# Refining a minibinder against a tRNA methyltransferase

The target was a tRNA (pseudouridine(54)-N(1))-methyltransferase from the DPANN group, or possibly one domain of it. Its binding site spanned helices and loops, mixing hydrophobic and charged side chains.

Target sequence: MRTFILFSRATTDANFDIDNLYETGRLDLVARCCLNVLWISEHIRDNTQFIVSLNGGPKPPVAIRFDGSKLGDIFPSEKGIAFVIKKALKAVRDESWISCHQGVSVSRKSFQELIKEASNIYVLDSKGENISKLNIKDGTFVLGDQVGINAKELAFALRKGKKLSLGPKNYLASFAVAVVNWVLDQK

Starting binder, 68 residues with three helices: SLRDLSPEQLDEVTDRLLEQLREALRQGDPEGFQEALGRLQEIYEAHSGTEYYQRGLREFTEVIIAIR

Predicted structure:
Amino acid sequence: MRTFILFSRATTDANFDIDNLYETGRLDLVARCCLNVLWISEHIRDNTQFIVSLNGGPKPPVAIRFDGSKLGDIFPSEKGIAFVIKKALKAVRDESWISCHQGVSVSRKSFQELIKEASNIYVLDSKGENISKLNIKDGTFVLGDQVGINAKELAFALRKGKKLSLGPKNYLASFAVAVVNWVLDQK
Amino acid sequence: SLRDLSPEQLDEVTDRLLEQLREALRQGDPEGFQEALGRLQEIYEAHSGTEYYQRGLREFTEVIIAIR
């Protein structure tokens, strides 16, 4: 089982402009990460899930979980993912997971609550141990958006996991998840 | 400088790098994959916030989801 958790500063307002995802606190980045995590060669990875922690206003936090083993009825594009995010933001109520689309659930769980519930945690960081020197087959891969994970949340994640490097520099988020999948697929 | 490339020059360079990525994925070439990806990231970061940047990242995603 591969789990990806993205810390994001994107909006929690369901009324975001689907035609301008760059200006939503980067829902374009969130959508590309979702796509690069879950789709390969026009198939959905049935052993993989993507979780985004949305921390932008007006009502943070919101967590959205895309479960590859159950996912369906999504056109694989930035707008296709964004439409489902909009449905999730309209449906969220409390810290319980609520189904909002086939294979998609939403809750008000915080990033720290997501980390507490996860196991085998790797925080992507160029200063960590290089993934090529480890025999990793599954796990929870944690990454930040274009700004990175803030210090408090990063410290919490590192109490539960360890740093994992993909190389000497940090990749863009959507590139980073593709590299993790690529390396794990070579087993 | 990467900021000084014309739109046509940017397209030519990024198209070549995307093809290198496709080939590295097909052949299982980790060095080729990481080299091309590193070069794409440098180009896209030099144009951060533009429509070129957004289109380029979308094109990379399309390579990943459609690779055969």

No affinity was measured, and all structures and outcomes described here are computational predictions. Each mutant was made from, and compared with, the best binder so far, called the working design. All replacements were in the binder.

## 1. Leu40Asp + Ile65Lys

This pair was predicted to diminish binding sharply. Binder Leu40 had grazed target Phe175, while Ile65 had rested on target Leu35 and Trp39. The mutant could not be placed reliably. Charges facing hydrophobic surfaces were a plausible cause, though neither was tested alone.

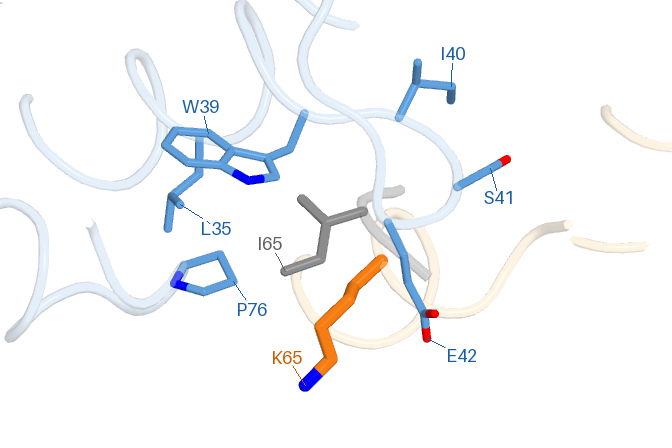
Ile65Lys laid onto the earlier pose, with the old side chain gray, the new one orange and target residues, including Leu35 and Trp39, blue. Each close-up shows one of several predicted models, with close polar atoms joined by dashes; the description keeps to bonds found in a majority of the models.

## 2. Leu37Asp + Leu40Ile

Predicted affinity decreased greatly. On helix 2, binder Leu37 had lain against target Tyr171 and Phe175. Aspartate instead met target Phe175 and Val179, probably at the cost of stripping water from its charge. Ile40 leaned on target Phe175, but its separate effect was unknown.

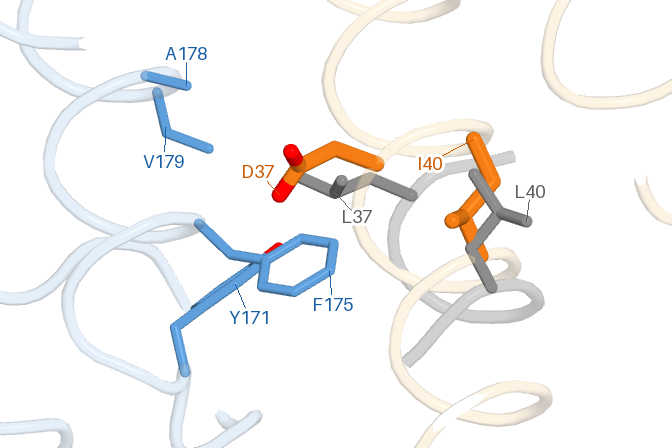
Leu37Asp + Leu40Ile beside target Tyr171, Phe175 and Val179.

## 3. Glu42Asp

The mutant outperformed the working design in silico and succeeded it. On helix 2, glutamate had only brushed target Lys169, whereas aspartate formed a salt bridge with it. The shorter side chain may have positioned the same negative charge more favorably.

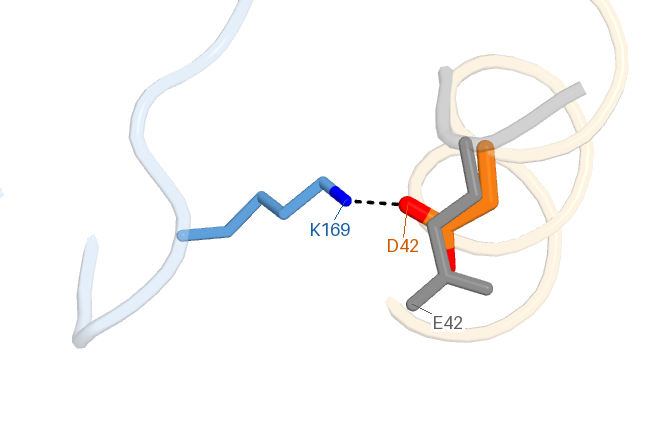
Glu42Asp beside target Lys169.

## 4. Leu57Asp

This helix 3 replacement was predicted to be strongly deleterious. Leucine had nestled among target Arg32, Leu172 and Phe175. Aspartate gained a salt bridge to target Arg32 and a hydrogen bond to target Ser174, but these apparently could not repay the lost hydrophobic packing.

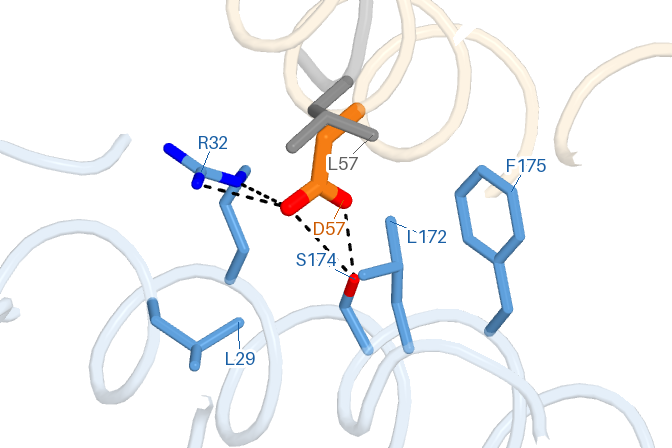
Leu57Asp among target Arg32, Leu172, Ser174 and Phe175.

## 5. Gly28Ile + Gln41Val

The pair underperformed by a wide margin in silico. In a binder loop, Ile28 settled against target Trp182 and Gln186, which glycine had scarcely reached. On helix 2, valine lost the hydrogen bonds from Gln41 to the backbone of target Asn170 and Leu172. Either that change or the loss of a flexible loop glycine could have contributed.

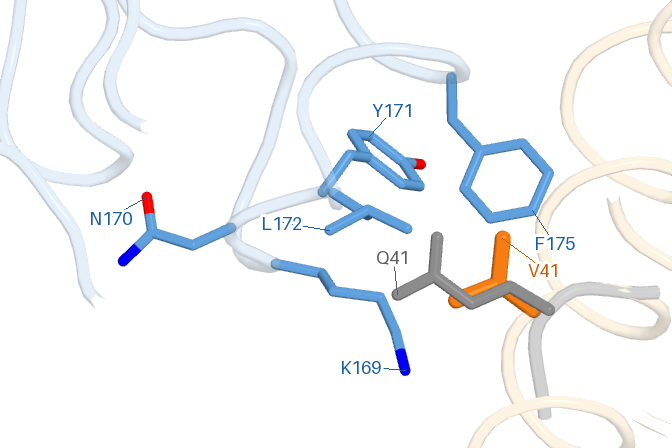
Gln41Val beside target Asn170, Tyr171 and Leu172.

## 6. Leu37Met + Gln54Met

A large decrease in predicted affinity followed. Binder Met37 kept leucine's contacts with target Tyr171 and Phe175, while Met54 on helix 3 kept target Tyr22 and added Asp28. Contacts elsewhere were both gained and lost, leaving no clear explanation.

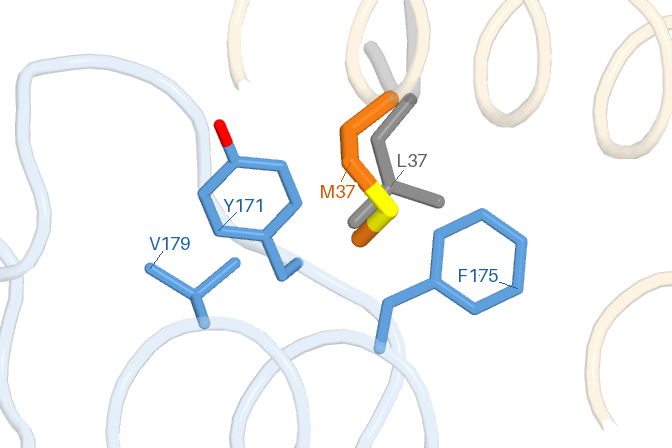
Leu37Met beside target Tyr171, Phe175 and Val179.

## 7. Thr61Val

The replacement was predicted to be neutral and was not retained. On helix 3, threonine had touched target Leu35 and hydrogen-bonded to Asn36. Valine, similar in shape but lacking the hydroxyl, lay against target Arg32 and Leu35, suggesting that the hydrogen bond was dispensable.

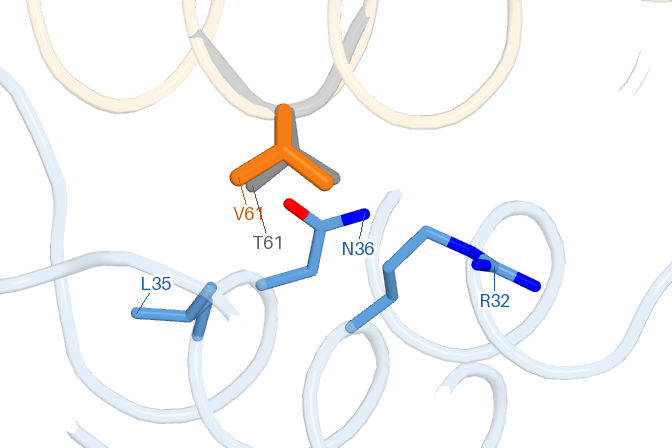
Thr61Val among target Arg32, Leu35 and Asn36.

## 8. Gly38Ala + Phe60Tyr

Together these were predicted to diminish binding. On helix 2, Ala38 made fuller contact with target Lys169 than glycine had. On helix 3, Tyr60 kept target Phe175 and hydrogen-bonded to Asn36, but lost phenylalanine's contact with target Ala178. The hydroxyl may have disturbed the fit, although its effect was not isolated.

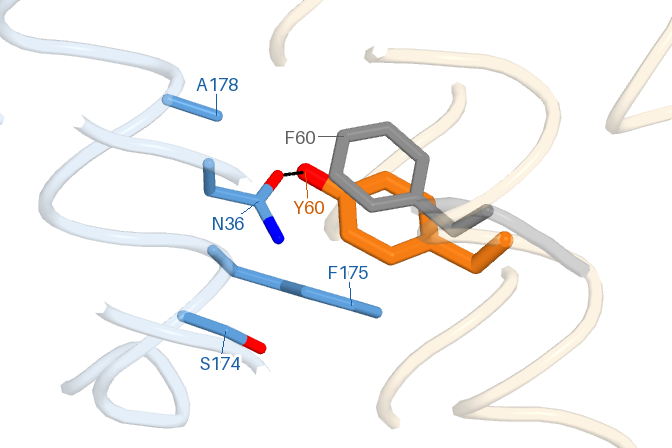
Phe60Tyr among target Asn36, Phe175 and Ala178.

## 9. Arg58Asn

Predicted affinity decreased. From helix 3, arginine had formed a salt bridge with target Glu78. Short, neutral asparagine hardly reached that residue, so the lost charge pairing was the likely cause.

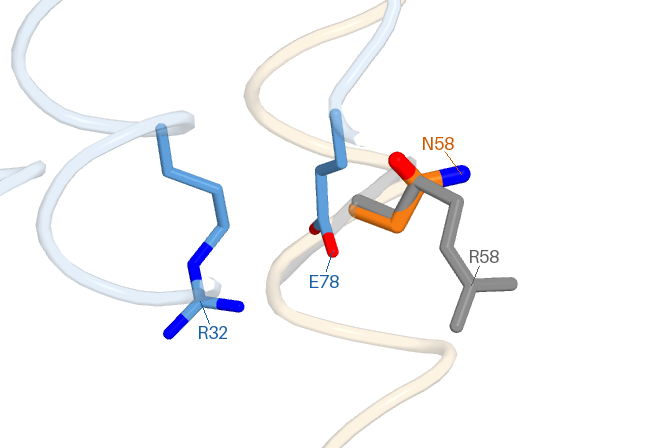
Arg58Asn near target Arg32 and Glu78.

## 10. Glu45Leu + Thr61Gly

This combination was predicted to be highly deleterious. On helix 2, Leu45 touched target Leu172 as glutamate had. Gly61 gave up threonine's packing against target Leu35 and Asn36, and binder Ile65 also parted from target Leu35. Glycine may have left a gap or loosened helix 3, though a cost from Leu45 could not be excluded.

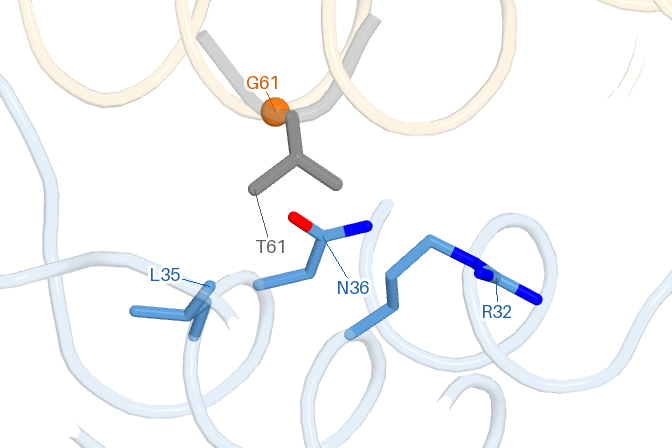
Thr61Gly near target Arg32, Leu35 and Asn36.

## 11. Gln41Arg

In silico, the mutant underperformed severely. Arginine still touched target Tyr171 and Phe175, but lost glutamine's hydrogen bonds to the target backbone and brought a positive charge close to target Lys169. Repulsion and extra bulk probably made it a poor match for this loop.

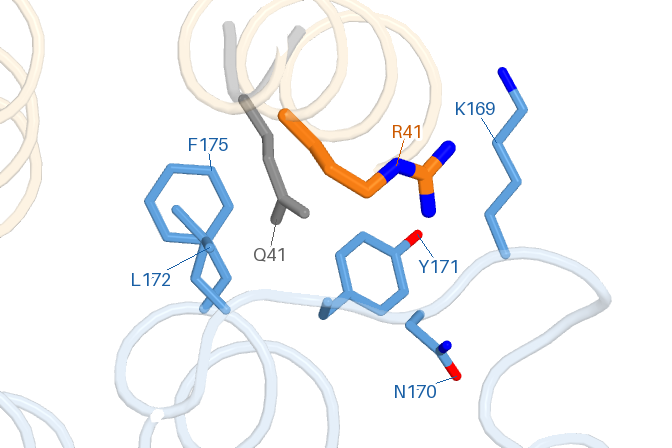
Gln41Arg beside target Lys169, Tyr171 and Phe175.

## 12. Leu37Val

Predicted affinity was essentially unchanged, and leucine stayed in the working design. Valine preserved the contacts with target Tyr171 and Phe175, suggesting that a smaller branched hydrophobic side chain could cover these rings adequately.

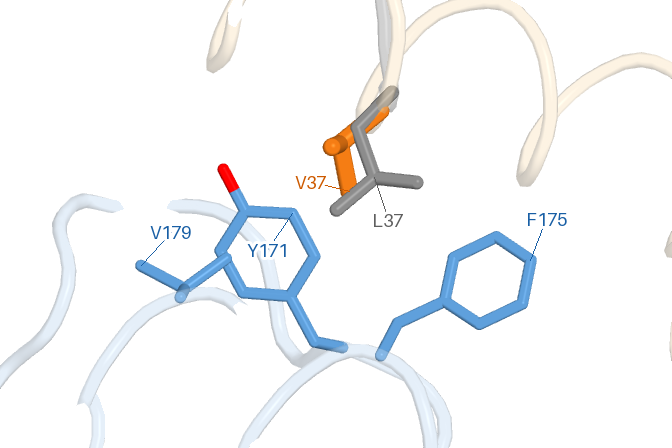
Leu37Val beside target Tyr171, Phe175 and Val179.

## 13. Leu57Phe + Phe60Asn

The two replacements were predicted to diminish binding greatly. Of leucine's three partners, binder Phe57 kept only target Phe175. Asn60 made no consistent contact where phenylalanine had covered target Phe175 and Ala178. The binder shifted, and its Thr61 left target Leu35 and Asn36, suggesting that the original pair helped seat helix 3.

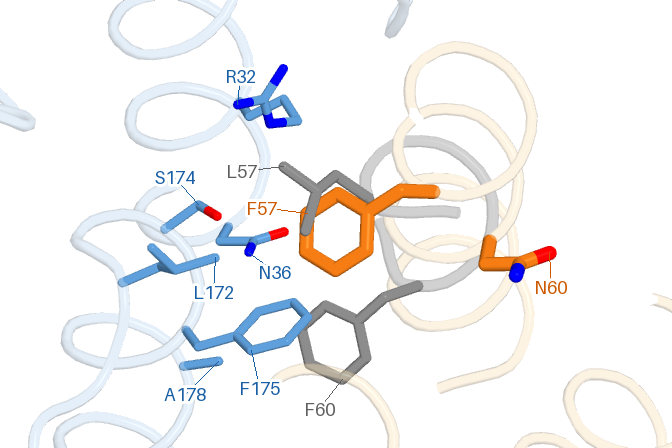
Leu57Phe + Phe60Asn among target Arg32, Leu172, Phe175 and Ala178.

## 14. Ile64Phe

This replacement was predicted to boost binding and joined Glu42Asp in the working design. Near the end of helix 3, Ile64 had made a backbone hydrogen bond with target Ser41. Phenylalanine preserved it and also reached target Ile40 and Ala178, its larger ring probably filling unused hydrophobic space.

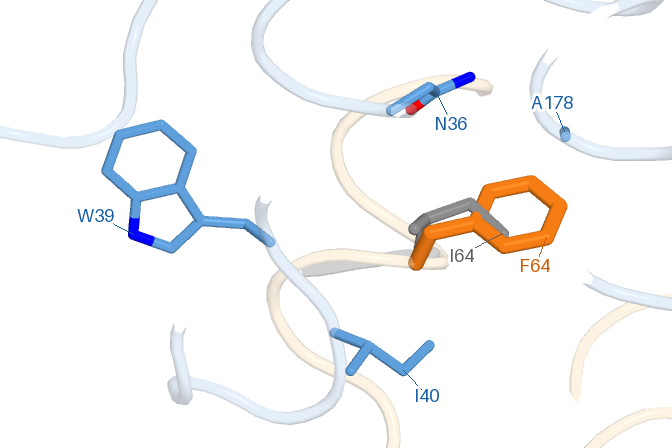
Ile64Phe among target Asn36, Trp39, Ile40 and Ala178.

## 15. Gln34Phe + Gln41Thr

Predicted affinity increased, and both helix 2 replacements were carried forward. Binder Gln34 had lacked a stable partner, whereas Phe34 lay on target Val179. Thr41 kept only target Tyr171, giving up glutamine's hydrogen bonds to the target backbone. Elsewhere, binder Tyr53 gained a hydrogen bond to target Arg26. The new contacts may have outweighed the losses, but neither replacement could be credited alone.

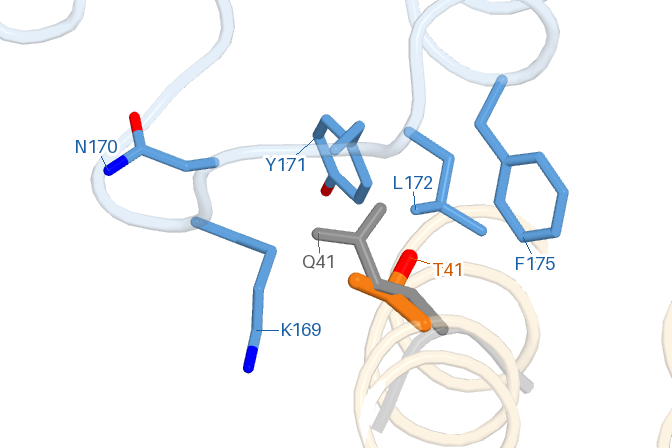
Gln41Thr beside target Asn170, Tyr171 and Leu172.

## 16. Leu25Met

This helix 1 mutant underperformed in silico. Both side chains touched target Trp182, so local contacts explained little. Farther away, binder Phe64 lost its contact with target Ile40 and its backbone hydrogen bond to target Ser41, hinting at an indirect effect.

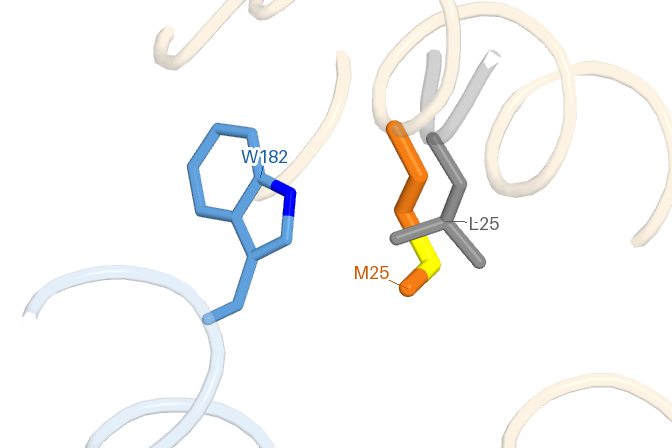
Leu25Met beside target Trp182.

## What the target wants from a binder

The best design was mutant 15, carrying Gln34Phe + Gln41Thr + Glu42Asp + Ile64Phe. It far outperformed the starting binder in silico, and its interface was modelled with confidence.

Final sequence: SLRDLSPEQLDEVTDRLLEQLREALRQGDPEGFFEALGRLTDIYEAHSGTEYYQRGLREFTEVFIAIR

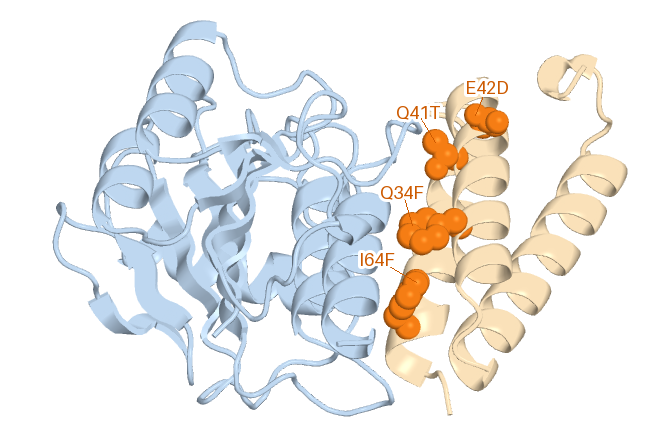
The final complex, with the target pale blue, the binder pale orange and side chains differing from the start as orange spheres.

The predictions favored a hydrophobic face over target Phe175, Ala178, Val179 and Trp182, supplied by binder Leu25, Phe33, Phe34, Leu40, Tyr44, Leu57, Phe60 and Phe64, with leucine or valine at position 37. Threonine or valine suited binder position 61 against target Leu35, while the backbone of binder residues 64, 65 and 67 hydrogen-bonded to the target loop at Ser41 and Glu42.

Around this core, they favored binder Asp42 opposite target Lys169 and binder Arg58 near target Glu78. Binder position 41 accommodated glutamine, or threonine in the company of Phe34.

The predictions argued against charges within the hydrophobic face, arginine beside target Lys169 and methionine at binder position 25. Less certainly, because they appeared only in paired replacements, glycine at binder position 61 and polar groups at position 60 were also disfavored.